The target is a putative hydrolase with a phosphatase-like domain, from Enterobacteriaceae.

Target sequence: MHFDIAWQEVDTVLLDMDGTLLDLAFDNYFWQTLVPETWGAARGLNLQEAKDAMRQEYHAVQHTLNWYCLDYWSERLGLDICAMTSEQGPRATLREDTVPFLDALKACGKRRILLTNAHPHNLAVKLKHTGLDAHLDLLLSTHTFWLSERGSAPVARRGGGDWP

Starting minibinder: MSVKKRIIAIDKKGNIIEIIEIGPGQLELIYKDKNGNIKERRLVYVDKENKEKTFKDLLKSLKKL

Modelled complex:
Amino acid sequence: MHFDIAWQEVDTVLLDMDGTLLDLAFDNYFWQTLVPETWGAARGLNLQEAKDAMRQEYHAVQHTLNWYCLDYWSERLGLDICAMTSEQGPRATLREDTVPFLDALKACGKRRILLTNAHPHNLAVKLKHTGLDAHLDLLLSTHTFWLSERGSAPVARRGGGDWP
Amino acid sequence: MSVKKRIIAIDKKGNIIEIIEIGPGQLELIYKDKNGNIKERRLVYVDKENKEKTFKDLLKSLKKL
């Protein structure tokens, strides 16, 4: 098997953020430990009991836009999710090969666009703590994007974080 | 749900290559036309001893430009 991408024909590269350009240290800790622990403590649950209950909550919405909506989770769980994610910002970490790859794309004349479903608040926190945006040409968050029968594209936002 | 690393390369005609890391050293390349219709799928094995990530092997392919 050999690697067969005609890079000469490519002018634009879209990259997901979580798991692609960032490792999952932030999201794994936040959603698999911190949220269950905090939510479960108010309910007298040990951590495993809380994780099991939260897994069902996550499963119920995992294929919907609510999965990414911090207001949804704040109301659903009775927690200040935005404040909690801000506190955990230092856990956001670039993957080891992210910057070398993005820099090589730039050197080859490719436009580098981040396309993420992350809520604009979480995007801003992660950019602040990783500097990822310095290696990209455009940032797109689809958090407030709705899918229509027209197949609408995500609305581009750079530096604003203000989604409809 | 397993976490998949995904990169989308788009050519000047709007044709799309989705590059999905589905396991260590395993890429799925999905070739789509500008309308999103799948034209071809390939499973590609990159350096099996490379523990660092798919991007290292993509970087090698870029440097051949």

Every structure and binding effect here is a prediction from modelled interfaces; nothing is measured.

## Positions 12 and 19

Binder K12 makes a backbone hydrogen bond with target E9 and rests on target D11, while binder I19 lies against target I5. Would ordering K12->Q + I19->A give us a better binder?

No, a far worse one is predicted, with no reliable pose. Either replacement could be responsible, so the starting design remains the current lead.

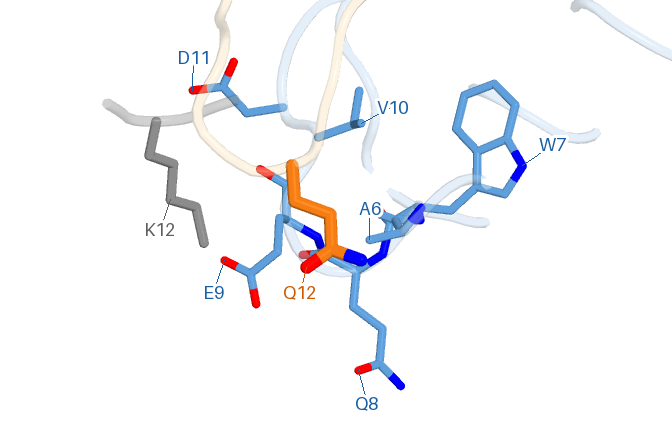
K12->Q laid onto the earlier pose near target E9 and D11, with the old side chain gray, the new one orange and target residues blue. Here and below, any dashes link polar atoms that lie close in one sampled model; a bond that most other predictions lack is treated as absent in the text.

## Positions 43 and 58

Binder L43 grazes target M1, and L58, in the binder's helix, contacts target F3 and F101. Is L43->Q + L58->M an upgrade?

No, it is a predicted downgrade. M58 adds target W7, but Q43 has no steady contact and binder E21 loses its salt bridge to target R95. Reaching another aromatic ring apparently does not compensate.

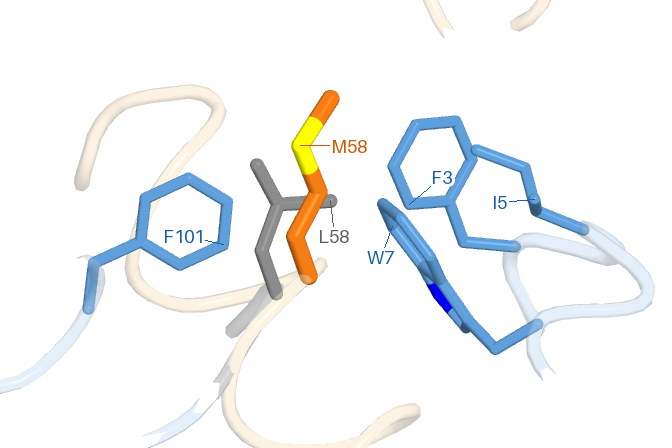
L58->M among target F3, W7 and F101.

## Positions 5 and 8

Binder K5 lies against target G19, T20 and the similarly charged R95. I8, in the binder's first strand, pairs backbones with target L14. Is K5->L + I8->K expected to enhance or reduce affinity?

It is expected to enhance it, and this variant becomes the current lead. L5 makes little contact but removes a likely repulsion. K8 keeps the pairing, lies against target W163 and hydrogen-bonds to the backbone of target P164, as lysine's long stem and charged tip allow. Either could explain the gain.

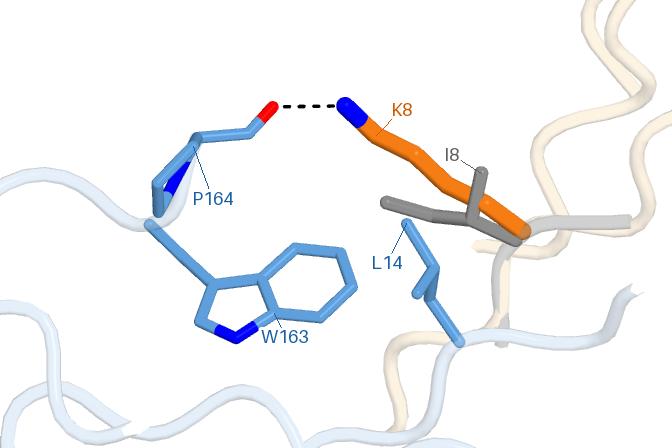
I8->K beside target L14, W163 and P164.

## Positions 6 and 10

Binder R6 makes backbone bonds with target D16 and T20 and leans on W163. Binder I10 pairs with target D11 and T12 and covers L14. Would you call R6->E + I10->S stronger or weaker?

Much weaker, by prediction. The backbone bonds survive, but E6 sets a negative charge beside target D16, S10 leaves target L14, and binder K8 loses target W163 and P164. Strand pairing alone seems insufficient.

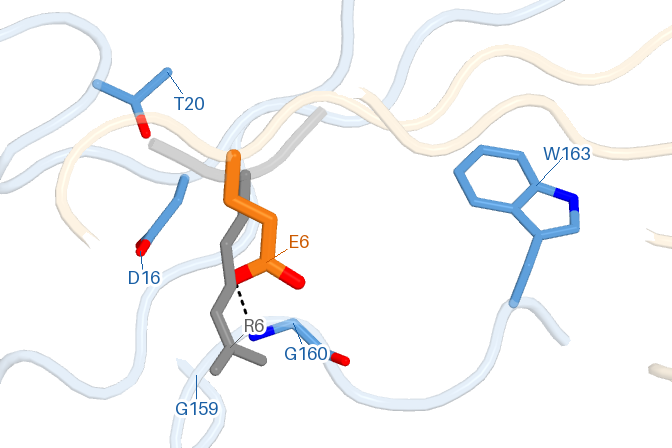
R6->E near target D16, T20 and W163.

## Positions 4 and 47

Binder K4 has a backbone bond with target T20; binder D47 has no steady contact. Which describes K4->E + D47->E, a stronger binder or a weaker one?

Neither; predicted binding is equivalent, so the current lead stays. E4 keeps the bond and E47 remains uninvolved. A backbone contact can presumably survive a reversal of side-chain charge.

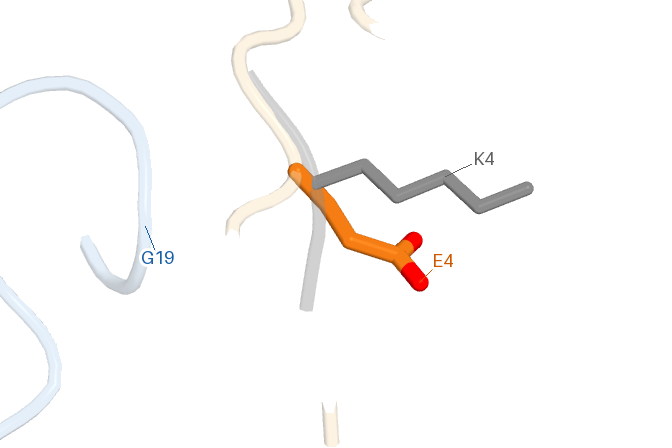
K4->E near target G19.

## Positions 10, 12, 55 and 57

Binder I10 and K12 sit at target L14 and D11 respectively. Binder F55 contacts target T20, R95, D97 and F101, and binder D57 meets target M1 and F3. Would I10->K + K12->F + F55->L + D57->E give us a better binder?

No, the prediction is far worse, without a dependable pose. Losing the nonpolar I10 again is one plausible cause among several.

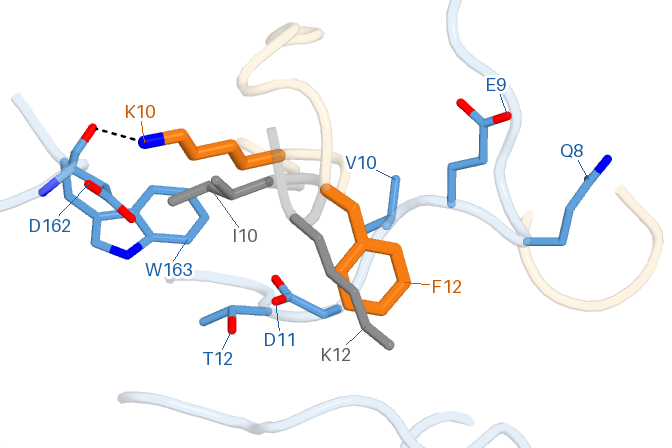
I10->K + K12->F near target E9, D11 and T12.

## Positions 6 and 57

Binder R6 lies by target D16, T20 and W163, and binder D57 by target M1 and F3. Is R6->K + D57->E an upgrade?

No, it is a sideways move in predicted binding. K6 loses target W163 but keeps the backbone bonds, and E57 retains target F3. Lysine's positive charge probably still suits the acidic D16.

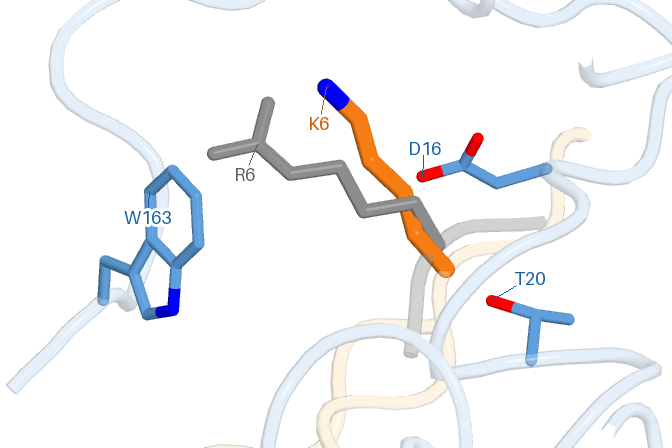
R6->K beside target D16, T20 and W163.

## Positions 3, 6, 12 and 59

Besides R6 at target D16 and K12 at target D11, the binder has V3 against target D18 and L24, and L59 against target F101. Should V3->Q + R6->Q + K12->Y + L59->D raise or lower affinity?

A large drop is expected. Q3 loses target L24, Q6 loses target W163, Y12 shifts to target E9, and D59 only skims target F101. A carboxylate beside that ring is a likely cost, though not isolated here.

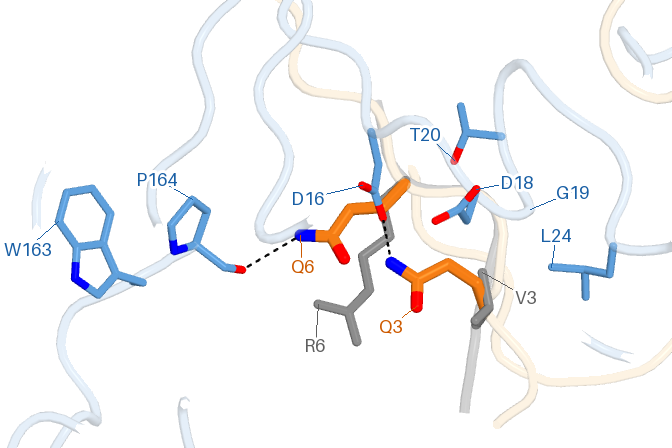
R6->Q + V3->Q near target D16, D18, T20 and L24.

## Positions 1 and 6

Binder M1 touches target W31, Y58 and W67, and binder R6 adjoins target D16 and W163. Would M1->I + R6->Q bind more strongly or more weakly?

Neither; the prediction is comparable. I1 loses only target Y58. Q6 keeps target W163 and adds a hydrogen bond to D16, so a neutral polar residue can apparently serve. The previous drop probably involves the other replacements.

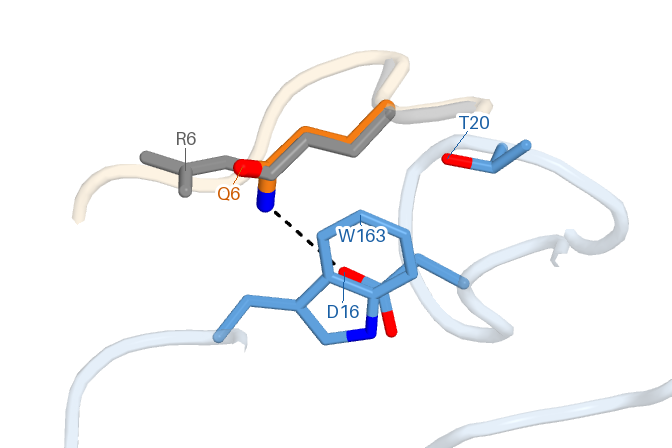
R6->Q with target D16, T20 and W163.

## Positions 5, 6, 9 and 19

Binder L5 skims target R95, binder R6 pairs with target D16, binder A9 touches target V10, and binder I19 brushes target I5. Is L5->K + R6->F + A9->P + I19->V a stronger binder or a weaker one?

A far weaker one is predicted. K5 restores the like charge near target R95, F6 loses the pairing, and binder K8 leaves target W163. P9 adds target W7, but proline lacks a backbone NH and may distort the strand.

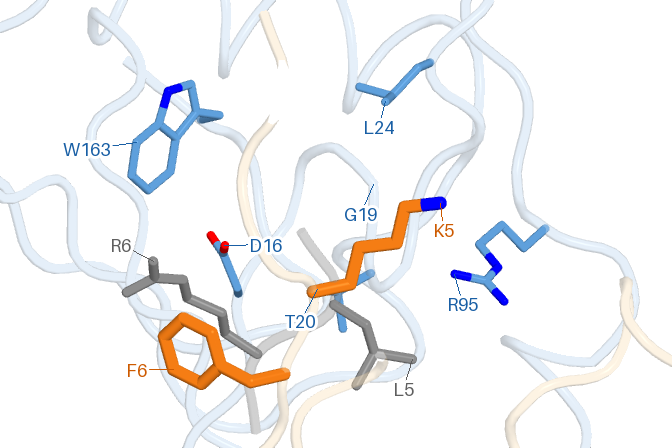
R6->F + L5->K near target D16, T20, R95 and W163.

## Positions 4 and 52

Binder K4 bonds through its backbone to target T20, and binder E52 hydrogen-bonds to the backbone of target E96. Would ordering K4->L + E52->H get us a better binder?

No, an equivalent one is predicted. Both bonds give way to glancing contacts, suggesting that neither is essential.

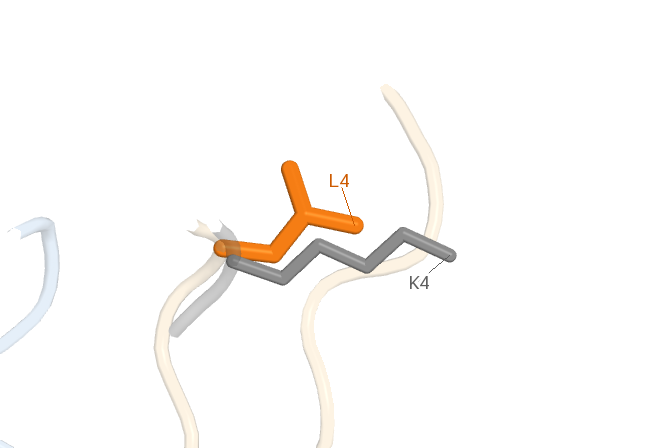
K4->L, with no target residue close enough to be drawn.

## Positions 6 and 52

Binder R6 meets target D16, T20 and W163, while binder E52 rests on target E96. Is R6->L + E52->S an upgrade?

No, it is a steep predicted downgrade. L6 still pairs with target D16, but both it and binder K8 lose target W163, and S52 makes little contact. Since position 52 tolerates histidine, the likelier problem is leucine, which offers D16 no polar side-chain partner.

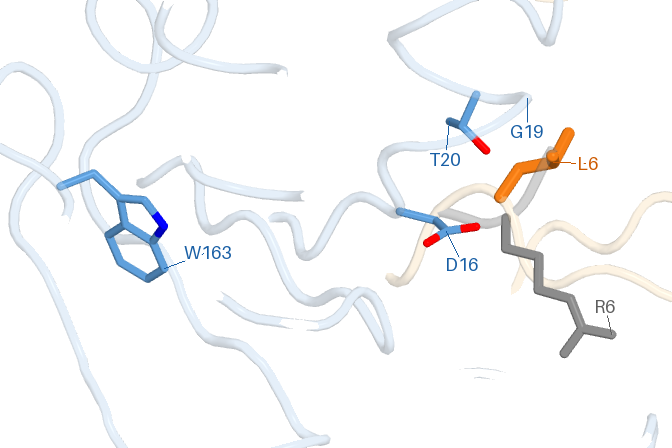
R6->L near target D16, T20 and W163.

## Positions 11, 19, 55 and 62

Binder D11 touches target E9, binder I19 grazes target I5, and binder F55 reaches target F101. Binder L62 nestles among target W7, A104, L105 and C108. Is D11->S + I19->V + F55->Y + L62->N expected to help or hurt affinity?

It is expected to hurt greatly. The pose shifts, Y55 loses target R95 and D97, and N62 touches only target W7 and Q8. Putting a polar amide into that hydrophobic pocket is a plausible cause.

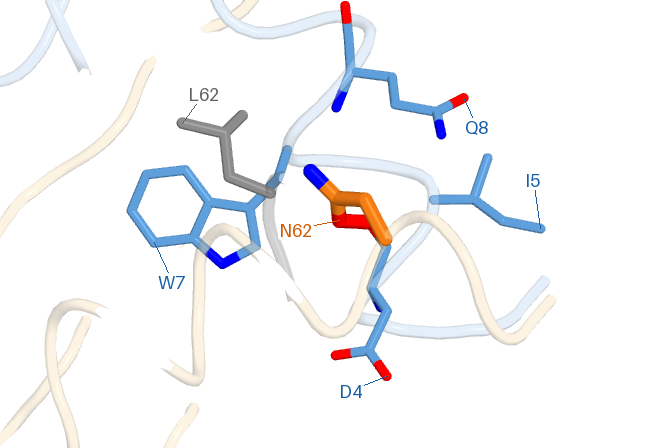
L62->N near target W7 and Q8, with the old binder laid onto the new pose.

## Positions 9 and 44

Binder A9 contacts target V10, and binder V44 contacts target M1 and F3. Would you call A9->I + V44->M stronger or weaker?

Neither, as modelled. I9 additionally reaches target I5, W7 and V13, and M44 keeps the same partners. The contacts do not explain why the extra packing brings no gain.

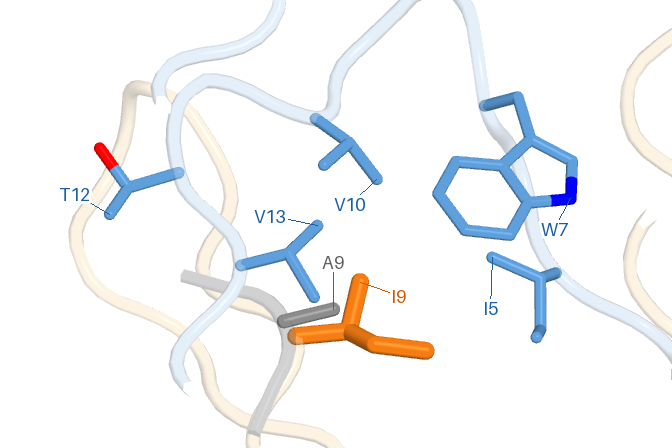
A9->I among target I5, W7, V10 and V13.

## Positions 6 and 17

Binder R6 sits between target D16 and W163; binder I17 touches target I5. Which describes R6->V + I17->L, a stronger binder or a weaker one?

A weaker one is predicted. L17 keeps its partner, but V6 loses target W163 and binder K8 loses its bond to target P164. A nonpolar side chain beside D16 again looks unfavorable.

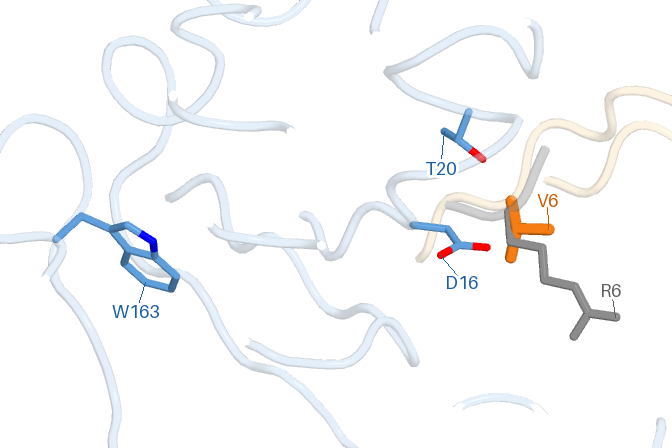
R6->V beside target D16, T20 and W163.

## Positions 52 and 55

Binder E52 contacts target E96, and binder F55 spans target T20, R95, D97 and F101. Would E52->L + F55->L give us a better binder?

No, predicted binding is equivalent. L52 only brushes target R95, while L55 lies against target D97, T98 and F101. Position 55 apparently can manage with a nonpolar side chain that has no ring.

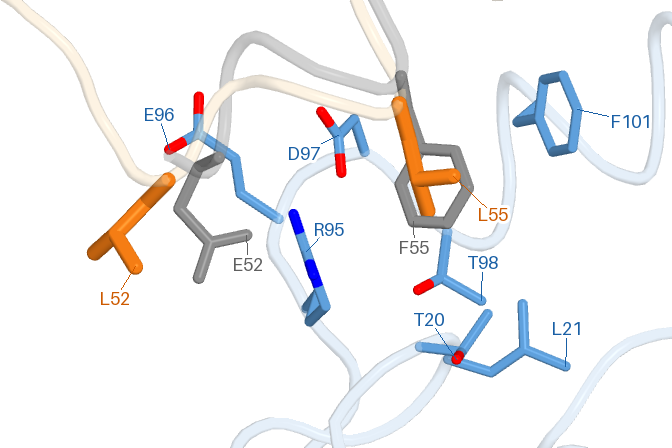
F55->L + E52->L near target R95, E96, D97 and F101.

## Positions 20, 46, 57 and 65

Binder I20 has no steady contact. Binder V46 touches target M1, binder D57 meets target M1 and F3, and binder L65 contacts target W7, Q8 and C108. Is I20->L + V46->I + D57->A + L65->N an upgrade?

Yes, it is a predicted upgrade, and it becomes the current lead. N65 hydrogen-bonds to the backbone of target I5, A57 removes a charge beside target F3, and binder A9 and I19 gain target W7. Binder K56 also forms a salt bridge with target E96. A snugger fit around W7 may help, but no single replacement can claim the credit.

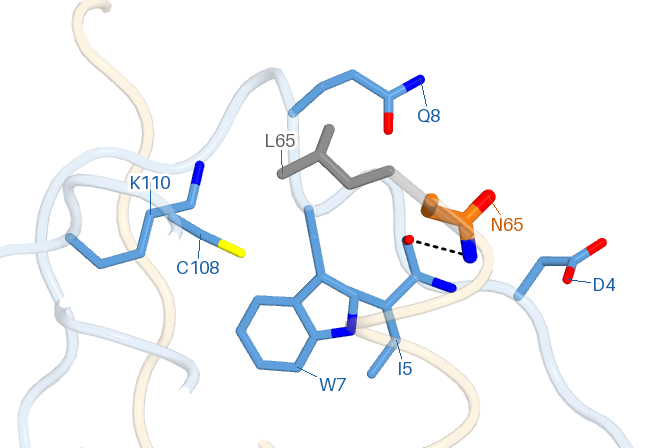
L65->N near target I5, W7, Q8 and C108.

## Positions 4 and 52 again

Binder K4 has its backbone bond with target T20, and binder E52 now forms a salt bridge with target R95. Should K4->L + E52->D enhance or reduce affinity?

It is expected to do neither. L4 keeps the bond, while D52 trades the bridge for a like charge near target E96. Both positions again seem forgiving.

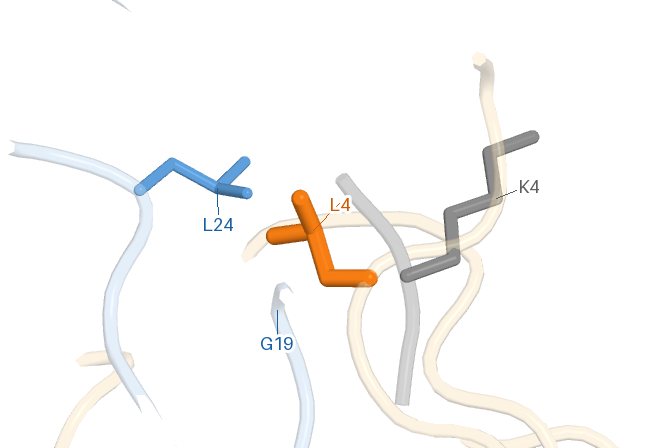
K4->L near target G19 and L24.

## Positions 4, 58, 59 and 64

Binder K4 bonds to target T20, binder L58 and L59 cover target F101, with L58 also on F3, and binder K64 has no steady contact. Would K4->Y + L58->A + L59->I + K64->D be stronger or weaker?

Weaker, by prediction. Y4 loses its bond, binder I19 leaves target W7, and binder N65 loses its bond to target I5. A58 still touches both rings, but may fill the space between them less well than leucine.

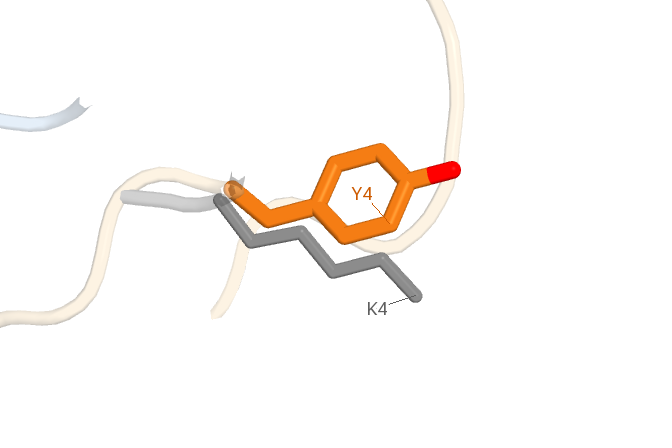
K4->Y, with no target residue near enough to be drawn.

## What this target wants

The best design carries K5->L + I8->K and I20->L + V46->I + D57->A + L65->N. Its modelled interface is confident, and it is predicted to bind far better than the start.

Final sequence: MSVKLRIKAIDKKGNIIEILEIGPGQLELIYKDKNGNIKERRLVYIDKENKEKTFKALLKSLKKN

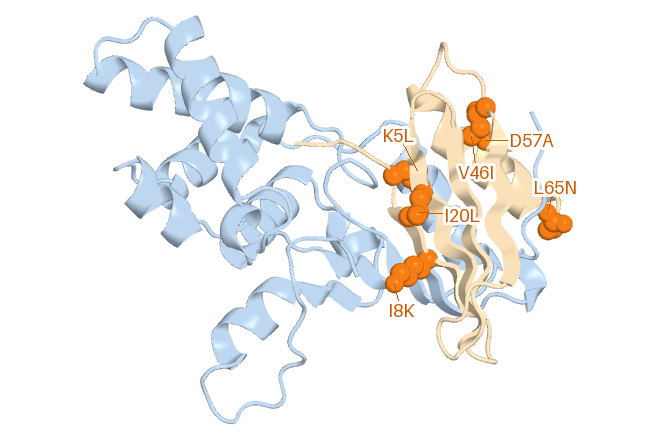
The whole final complex, with the target pale blue, the binder pale orange and side chains that differ from the start as orange spheres.

The predictions favor a binder strand, positions 6 to 10, paired with target D11 through D16. They prefer arginine, lysine or glutamine at 6 beside target D16, lysine at 8 reaching target W163 and P164, and isoleucine at 10 over target L14.

They also favor a nonpolar helix face, with phenylalanine or leucine at 55 and leucines at 58, 59 and 62, against target F3, W7, F101 and L105. Alanine at 57 and asparagine at 65 suit its edge, while binder positions 4 and 52 tolerate variety.

Because replacements come in groups, the cautions are inferences: avoid positive charge at binder position 5, acidic or hydrophobic residues at 6, proline in the paired strand, and polar residues at 10, 59 or 62.